Scientist: A tyrosine stands out on one strand of this site, beside a loop rich in proline. The target is a ribosomal L25p family protein from Actinomycetaceae, and the binder is a nanobody, numbered sequentially rather than by an antibody scheme.

Target: MADVIRLEATVRTDFGKGFARRSRMAGKVPAVVYGPNLAPVHVELPGHEVFMIVKNNRQATLSIAFDGKEQLAVIKDVQRHPVRRDILHVDLVAVEG

Starting nanobody: EVQLQASGGGLVQPGGSLRLSCAASGITFPIHITSWYRQAPGKQREVVATIARSGLTNYQDSVEGRFTISRDMAKNTVYLQMNSLKPEDTAVYFCNATIDPITAESYWGQGTQVTVSS

Predicted complex (target, then binder):
């Protein structure tokens, strides 16, 4: 039926401006997943794949893979640099499978 | 330095109501995500409700329909209105806030005790 786009994610363990910048320079985009019964989980996503999804299929259902489990989610919000417009962070809201 | 102050706990009878407050200081712009958690003795801390900067709210199934998370942007304060309280809601309640999505640094308030018993 509807296709689900799978993204490999890494749970963030280091925070702050310096780490976030280094992560983005390494081609990752920080994101947060939250929703019903789900405490916010901060992750890093592959940046190019996120860019392509936001550009071409923003409404897609995503499967966020981290720590040996998968969480279905959709993009709720995209935070961009006000001048450069590159994606700085993404909000993902958990959905039922 | 960001500080969160949670308050409003107390002792109530089953069916009663309480309103918890989580007041933020040391910041001047909207908080990205604020969550209420609770921890009963001998149990792990669990999320109860979440409100995002957009206003989107989410609730744990066991409290949906009874609890309401809301905010006053002018006061940098997030509330948890707890109605129809049950003994299983007894716990220490904590607020947590992520101020900026990109840095993802978060802050915890001190706990406030909620006790529901006859």
């Amino acid at each position: 039926m509807a296709d689900v786009i799978r993204l490999e994610a890494t749970v963030r363990t280091d925070f702050g401006k310096g780490f976030a910048r280094r992560s983005r320079m390494a081609g990752k985009v920080p994101a947060v997943v939250y929703g019903p019964n789900l405490a916010p989980v901060h992750v890093e996503l592959p940046g190019h794949e996120v860019f392509m999804i936001v550009k071409n299929n923003r409404q897609a259902t995503l499967s966020i893979a981290f720590d040996g489990k998968e969480q279905l989610a959709v993009i709720k919000d995209v935070q961009r640099h006000p001048v450069r417009r590159d994606i700085l962070h993404v909000d993902l809201v958990a959905v039922e499978g | 330095e960001v500080q969160l102050q949670a308050s409003g706990g107390g002792l109530v009878q089953p069916g009663g109501s309480l309103r918890l407050s989580c007041a933020a200081s040391g910041i001047t712009f909207p908080i990205h995500i604020t969550s209420w958690y609770r921890q009963a003795p001998g149990k792990q801390r669990e999320v109860v409700a979440t409100i995002a900067r957009s206003g989107l709210t989410n609730y744990q199934d066991s409290v949906e329909g009874r609890f309401t998370i809301s905010r006053d942007m002018a006061k940098n304060t997030v509330y948890l209105q707890m109605n129809s309280l049950k003994p299983e809601d007894t716990a220490v309640y904590f607020c947590n806030a992520t101020i900026d999505p990109i840095t993802a640094e978060s802050y915890w308030g001190q706990g406030t005790q909620v006790t529901v018993s006859s």

How do they meet?

Colleague: All the structures and binding effects here are computed, not measured. That tyrosine, target Tyr34, lies against binder Ile33 in CDR1 and Ala52 in CDR2. CDR2 and the framework cover the target loop from Gly35 to Ala39, while CDR3 reaches target Phe15, Gly16, Leu88 and His89.

Scientist: The first mutant combines p.His32Gln in CDR1 with p.Ile102Glu in CDR3. His32 hydrogen-bonds to target Asp91; Ile102 touches target Leu88 and has a backbone hydrogen bond to Arg12. Should this pair be avoided?

Colleague: Yes, predicted binding drops, so the starting design stays. Gln32 bonds to target Gln79 instead, and salt bridges form from Glu102 to target Arg24 and binder Arg53 to target Asp77. But CDR3 loses backbone bonds to target Arg12 and Gly16, which may outweigh those gains. Neither substitution can be blamed alone.

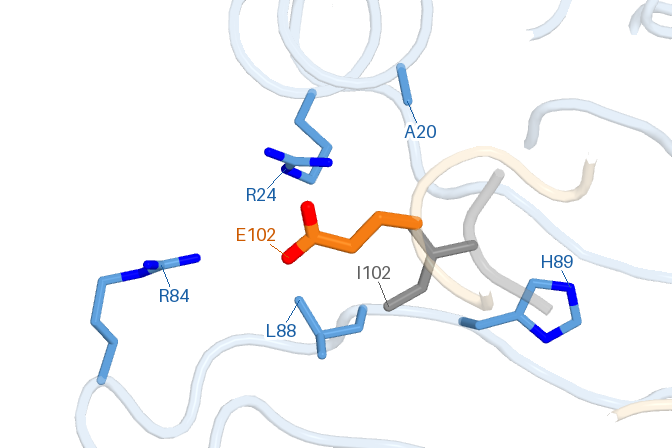
Binder p.Ile102Glu, old side chain gray and new orange, with target Arg24, Leu88 and His89 in blue. Dashes in these pictures mark polar contacts in a single prediction; the text follows the consensus of the predictions, so the two can differ.

Scientist: Binder Phe29, in CDR1, has no steady target contact. True or false: with p.Phe29Ser, the nanobody no longer binds as well as the starting design.

Colleague: False; it is predicted to bind better, and Ser29 is carried forward. Serine makes no lasting contact either, so the contacts don't explain the gain.

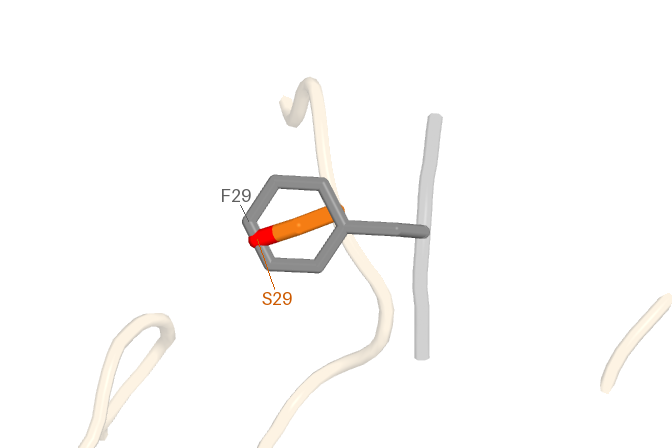
Binder p.Phe29Ser, with no target residue close enough to draw.

Scientist: Give me a call on p.Ile102Lys, where isoleucine meets target Leu88 and Arg12: keep, cut, or indifferent?

Colleague: Cut; modelled binding worsens. Lysine retains both the packing and the backbone bond. Perhaps a flexible, charged side chain suits the nonpolar surface of target Leu88 less well.

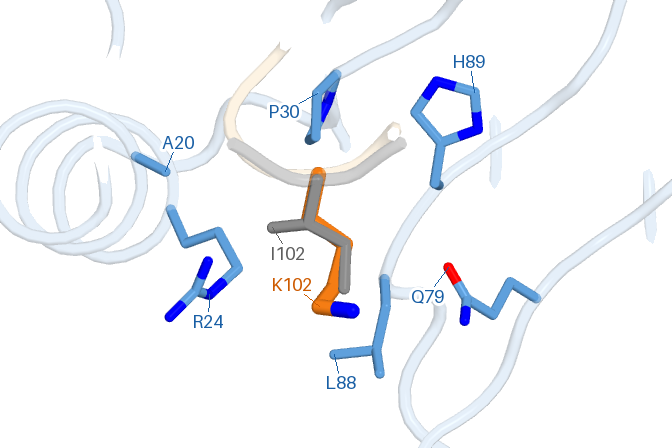
Binder p.Ile102Lys with target Ala20, Arg24, Leu88 and His89.

Scientist: Binder Ile33 rests against target Val32, Tyr34 and Pro40, while Asp100 in CDR3 has no stable partner. Should p.Ile33Leu with p.Asp100Asn be avoided?

Colleague: No, the pair boosts predicted binding, and both join Ser29 in the best design so far. Leu33 touches target Tyr34 and Pro40 but leaves Val32, and Asn100 still has no partner. Leucine's shape may fit better, or removing a charge may help; this mutant can't separate them.

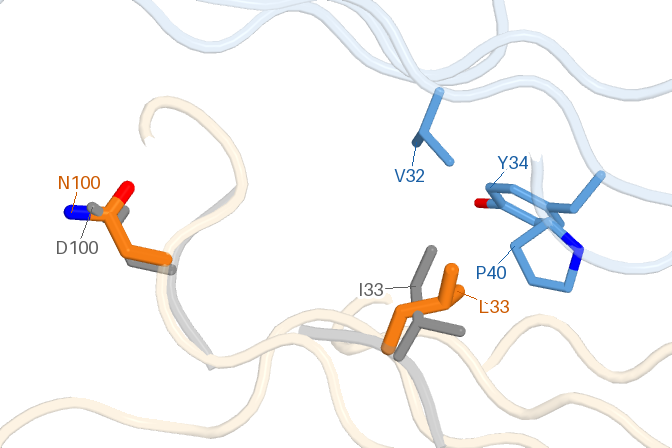
Binder p.Ile33Leu and p.Asp100Asn with target Val32, Tyr34 and Pro40.

Scientist: Back to binder Ile102, against target Leu88. True or false: p.Ile102Trp binds less well than the best design so far.

Colleague: True, far less well in the prediction. Tryptophan still touches Leu88 and keeps the backbone bond to target Arg12, so the contacts don't account for it. I suspect the large ring is hard to accommodate.

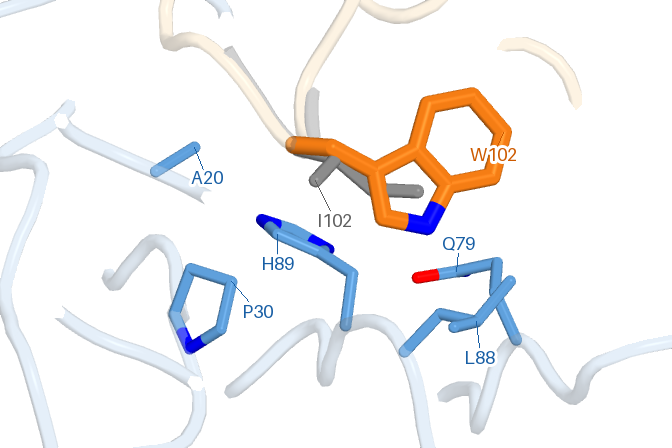
Binder p.Ile102Trp with target Pro30, Gln79, Leu88 and His89.

Scientist: Binder Leu33 sits on target Tyr34 and Pro40, and Leu56 in CDR2 on target Lys76 and Val93. Your call on p.Leu33Tyr with p.Leu56Ile: keep, cut, or indifferent?

Colleague: Cut; computed binding worsens sharply. Yet those contacts survive, Tyr33 adds a hydrogen bond to target His42, and Ile56 reaches Tyr34. Binder Thr98 loses touch with that histidine, hinting that the new ring crowds its neighbours, though either substitution could be responsible.

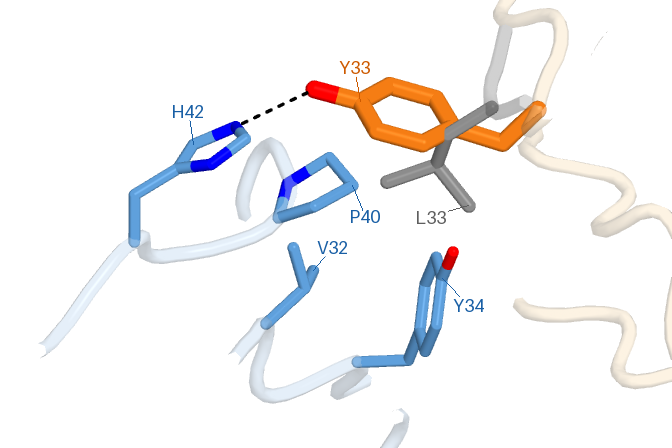
Binder p.Leu33Tyr with target Val32, Tyr34, Pro40 and His42.

Scientist: Thr50 in CDR2 only grazes target Tyr34 and Pro40, and Glu105 in CDR3 touches target Gly16. Should p.Thr50Met with p.Glu105His be avoided?

Colleague: Yes, binding is expected to drop. Met50 settles against Tyr34 and His105 against target Phe15, while framework Val47 loses target Leu38. The longer methionine might disturb nearby packing, but its effect isn't isolated.

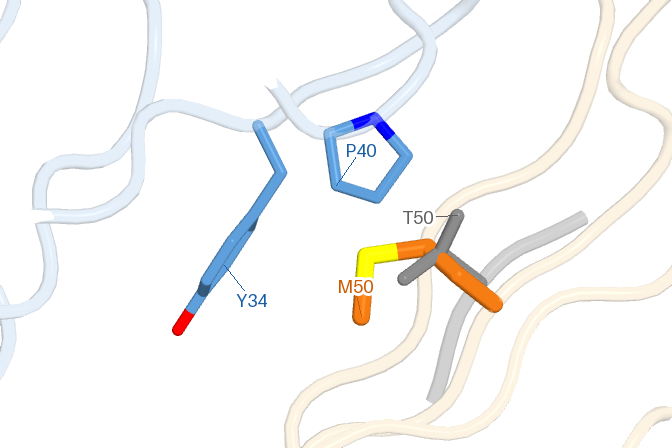
Binder p.Thr50Met with target Tyr34 and Pro40.

Scientist: In CDR3, Ile102 meets target Leu88 and Arg12, while Thr103 lies against target Gly16 and Lys17, bonding backbone to backbone with the glycine. True or false: p.Ile102Leu with p.Thr103Ser weakens binding.

Colleague: True, predicted binding is weaker. Leu102 keeps the same partners, and Ser103 holds Gly16 but loses Lys17. Both substitutions remove a branch next to the backbone, which may help shape this loop.

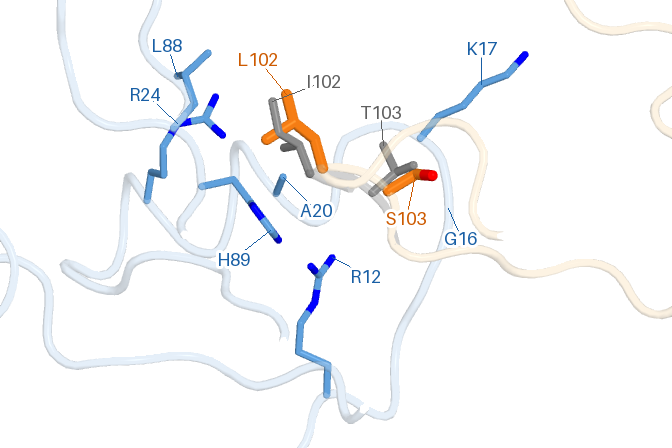
Binder p.Ile102Leu and p.Thr103Ser with target Arg12, Gly16, Lys17 and Leu88.

Scientist: Keep, cut, or indifferent on p.Leu33Phe alone, replacing the leucine on target Tyr34 and Pro40?

Colleague: Cut; modelled binding falls steeply. The ring touches target Val32, Pro40 and His42 but loses Tyr34, and binder Thr98 again parts from His42. Together with the tyrosine mutant, this suggests an aromatic ring is too bulky here.

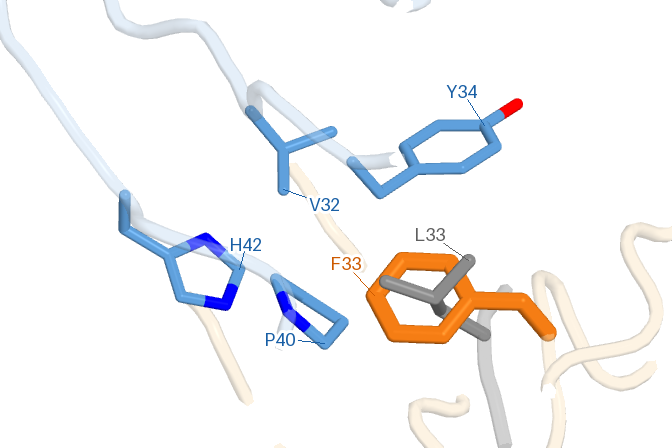
Binder p.Leu33Phe with target Val32, Tyr34, Pro40 and His42.

Scientist: Should p.Leu33Gln, at that same contact with target Tyr34 and Pro40, be avoided?

Colleague: Yes, predicted binding drops a long way. No reliable bound arrangement emerges, so I can't describe new contacts. A polar amide is plausibly a poor match for this nonpolar patch.

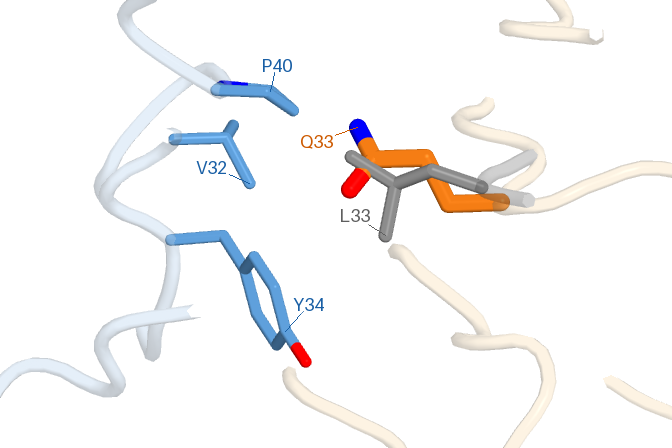
Binder p.Leu33Gln with target Val32, Tyr34 and Pro40.

Scientist: Ser35 in CDR1 just brushes target Pro40, as Tyr59 in CDR2 does target Pro36 and Asn37. True or false: p.Ser35Ile with p.Tyr59Thr binds less well than the best design so far.

Colleague: True, and the computed loss is large. Ile35 now presses on Pro40, Thr59 skims Pro36, and binder Gln60 gains a backbone bond to Pro36, while binder Thr98 loses target His42. Crowding by isoleucine or lost support from tyrosine could matter; the contacts don't settle it.

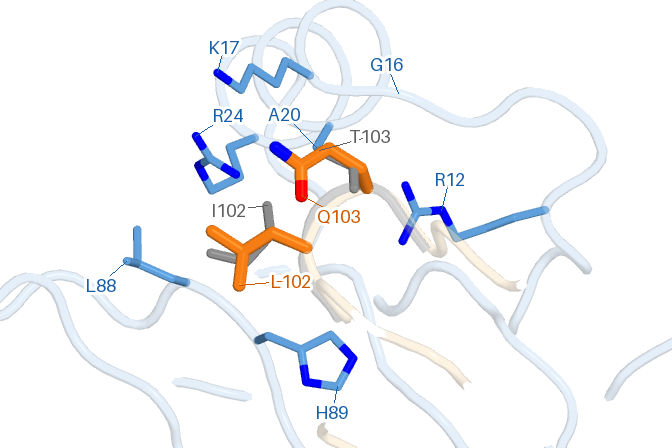
Binder p.Thr103Gln and p.Ile102Leu with target Arg12, Gly16, Lys17 and Leu88.

Scientist: One mutant comes just before that pair: p.Ile102Leu with p.Thr103Gln, replacing the CDR3 residues on target Arg12, Leu88, Gly16 and Lys17. Keep, cut, or indifferent?

Colleague: Cut; predicted binding worsens. Leu102 still touches Leu88, and Gln103 touches Gly16 and Lys17, but the backbone bonds to Arg12 and Gly16 disappear. The loop may sit less snugly. Both mutants at binder position 103 also carry Leu102, so threonine's own contribution stays uncertain.

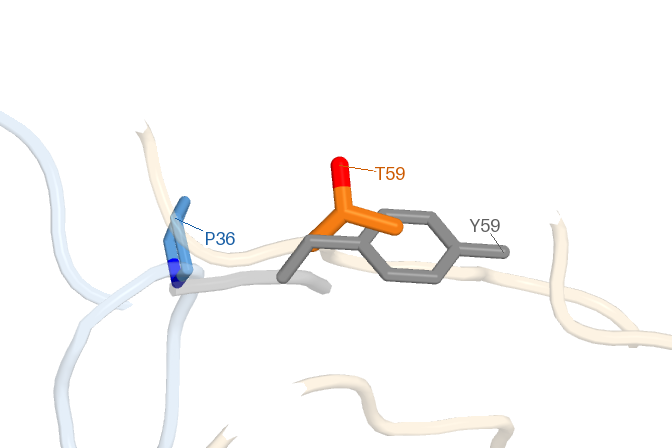
Binder p.Tyr59Thr with target Pro36.

Scientist: Asn58 in CDR2 lies on target Gly35 and Pro36, and binder Glu105 on target Gly16. Should p.Asn58Phe with p.Glu105Ile be avoided?

Colleague: No, predicted binding improves, and both are carried forward. Phe58 keeps those neighbours and adds target Tyr34 and Val93, while Ile105 covers target Phe15 and Gly16. Backbone bonds appear from binder Tyr59 to target Asn37 and binder Pro101 to target His89, although binder Ile102 loses its bond to Arg12. Burying more nonpolar surface probably helps, but the credit belongs to the pair.

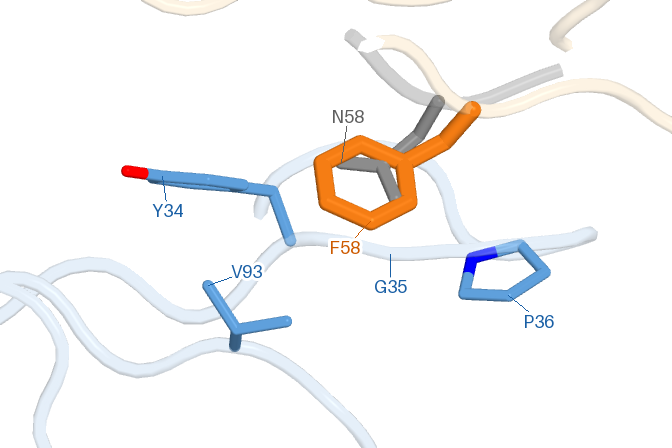
Binder p.Asn58Phe with target Tyr34, Gly35, Pro36 and Val93.

Scientist: So binder Tyr59 now bonds to target Asn37, and Ile105 covers target Phe15 and Gly16. True or false: p.Tyr59Ile with p.Ile105Thr weakens binding.

Colleague: True, it is modelled to bind less well. Ile59 loses the backbone bond and only grazes target Pro36, Thr105 has no steady contact, and binder Pro101 loses its bond to target His89. Both mutants replacing Tyr59 fare worse, hinting that it matters, though each has a second substitution.

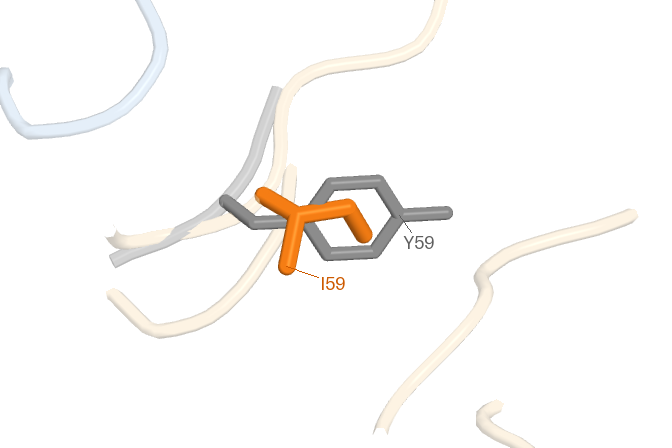
Binder p.Tyr59Ile, with no target residue close enough to draw.

Scientist: Binder His32 touches and hydrogen-bonds to target Asp91, and binder Ala52 sits against target Tyr34. Give me a call on p.His32Asn with p.Ala52Trp.

Colleague: Cut; expected binding is far worse. The nanobody can't be placed with confidence, so any reason is tentative. Tryptophan may not fit where a methyl group meets Tyr34, and asparagine may not reach Asp91.

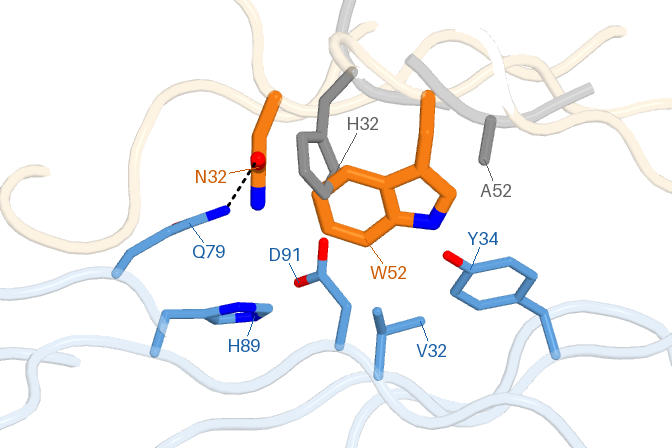
Binder p.Ala52Trp and p.His32Asn with target Tyr34, Gln79, His89 and Asp91.

Scientist: Binder Phe58 spans target Tyr34, Gly35, Pro36 and Val93. Should p.Phe58Leu be avoided?

Colleague: Not necessarily; it's about neutral in the prediction, and Phe58 stays. Leucine keeps those partners except Val93, suggesting that nonpolar coverage matters more than aromaticity. The backbone bond from binder Tyr59 to target Asn37 also goes, so it seems dispensable.

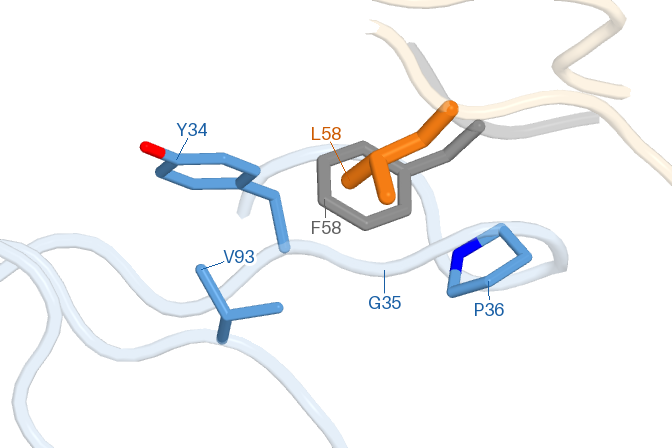
Binder p.Phe58Leu with target Tyr34, Gly35, Pro36 and Val93.

Scientist: True or false: with p.Ile105Ser, replacing the isoleucine on target Phe15 and Gly16, the nanobody no longer matches the best design so far.

Colleague: False; it is predicted to bind about as well, though Ile105 is retained. Serine has no persistent contact, while binder Thr98 gains a hydrogen bond to target His42. Either that compensates, or isoleucine's packing adds little, which would point toward Phe58 in the earlier paired gain.

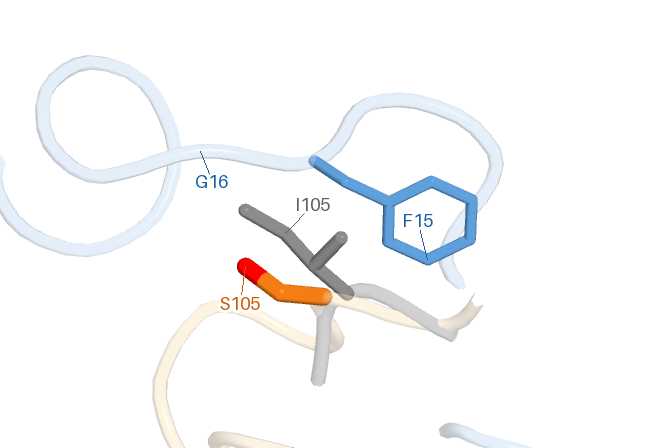
Binder p.Ile105Ser with target Phe15 and Gly16.

Scientist: Pro101 in CDR3 rests on target Gln79 and His89, with a backbone bond to the histidine. Keep, cut, or indifferent on p.Pro101Thr?

Colleague: Indifferent; computed binding is essentially flat, so Pro101 remains. Threonine hydrogen-bonds to both residues, still touches His89, and gains a backbone bond to target Arg12. These polar contacts may just offset the loss of proline's rigidity.

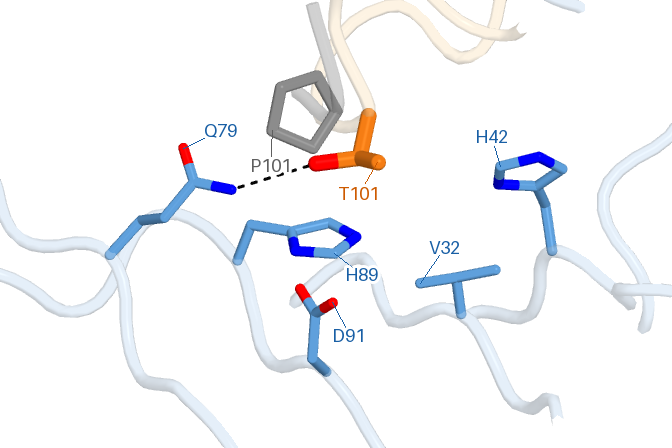
Binder p.Pro101Thr with target Gln79, His89 and Asp91.

Scientist: Which design comes out best overall?

Colleague: The one carrying p.Phe29Ser, p.Ile33Leu, p.Asn58Phe, p.Asp100Asn and p.Glu105Ile. It is predicted to bind far better than the start, with a confidently modelled interface.

Its sequence: EVQLQASGGGLVQPGGSLRLSCAASGITSPIHLTSWYRQAPGKQREVVATIARSGLTFYQDSVEGRFTISRDMAKNTVYLQMNSLKPEDTAVYFCNATINPITAISYWGQGTQVTVSS

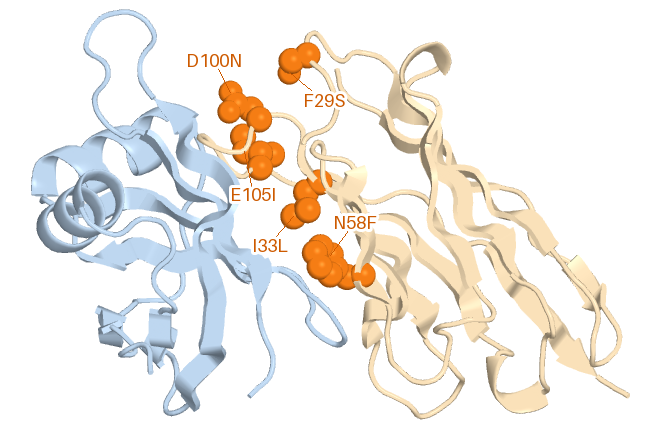
The whole final complex, target pale blue and binder pale orange, with side chains that differ from the start as orange spheres.

Scientist: What does this target want from a binder?

Colleague: The predictions favor well-fitted nonpolar side chains around target Tyr34, Pro36 and Pro40. Binder position 33 does best with a medium aliphatic residue such as leucine; mutants with aromatic rings or glutamine there fare far worse. Position 58 accepts phenylalanine or leucine. Small residues at binder positions 35, 50 and 52, tyrosine at 59, and His32 facing target Asp91 look worth preserving, although that evidence comes from paired substitutions.

In CDR3, the predictions favor Ile102 against target Leu88 and, less certainly, Thr103 along target Gly16 and Lys17. Binder positions 101 and 105 are more forgiving, and serine at 29 is favored over phenylalanine even without a steady contact. They argue against charge or great bulk at binder position 102, and against enlarging a side chain merely to add contacts, since several mutants gain new partners yet lose predicted binding.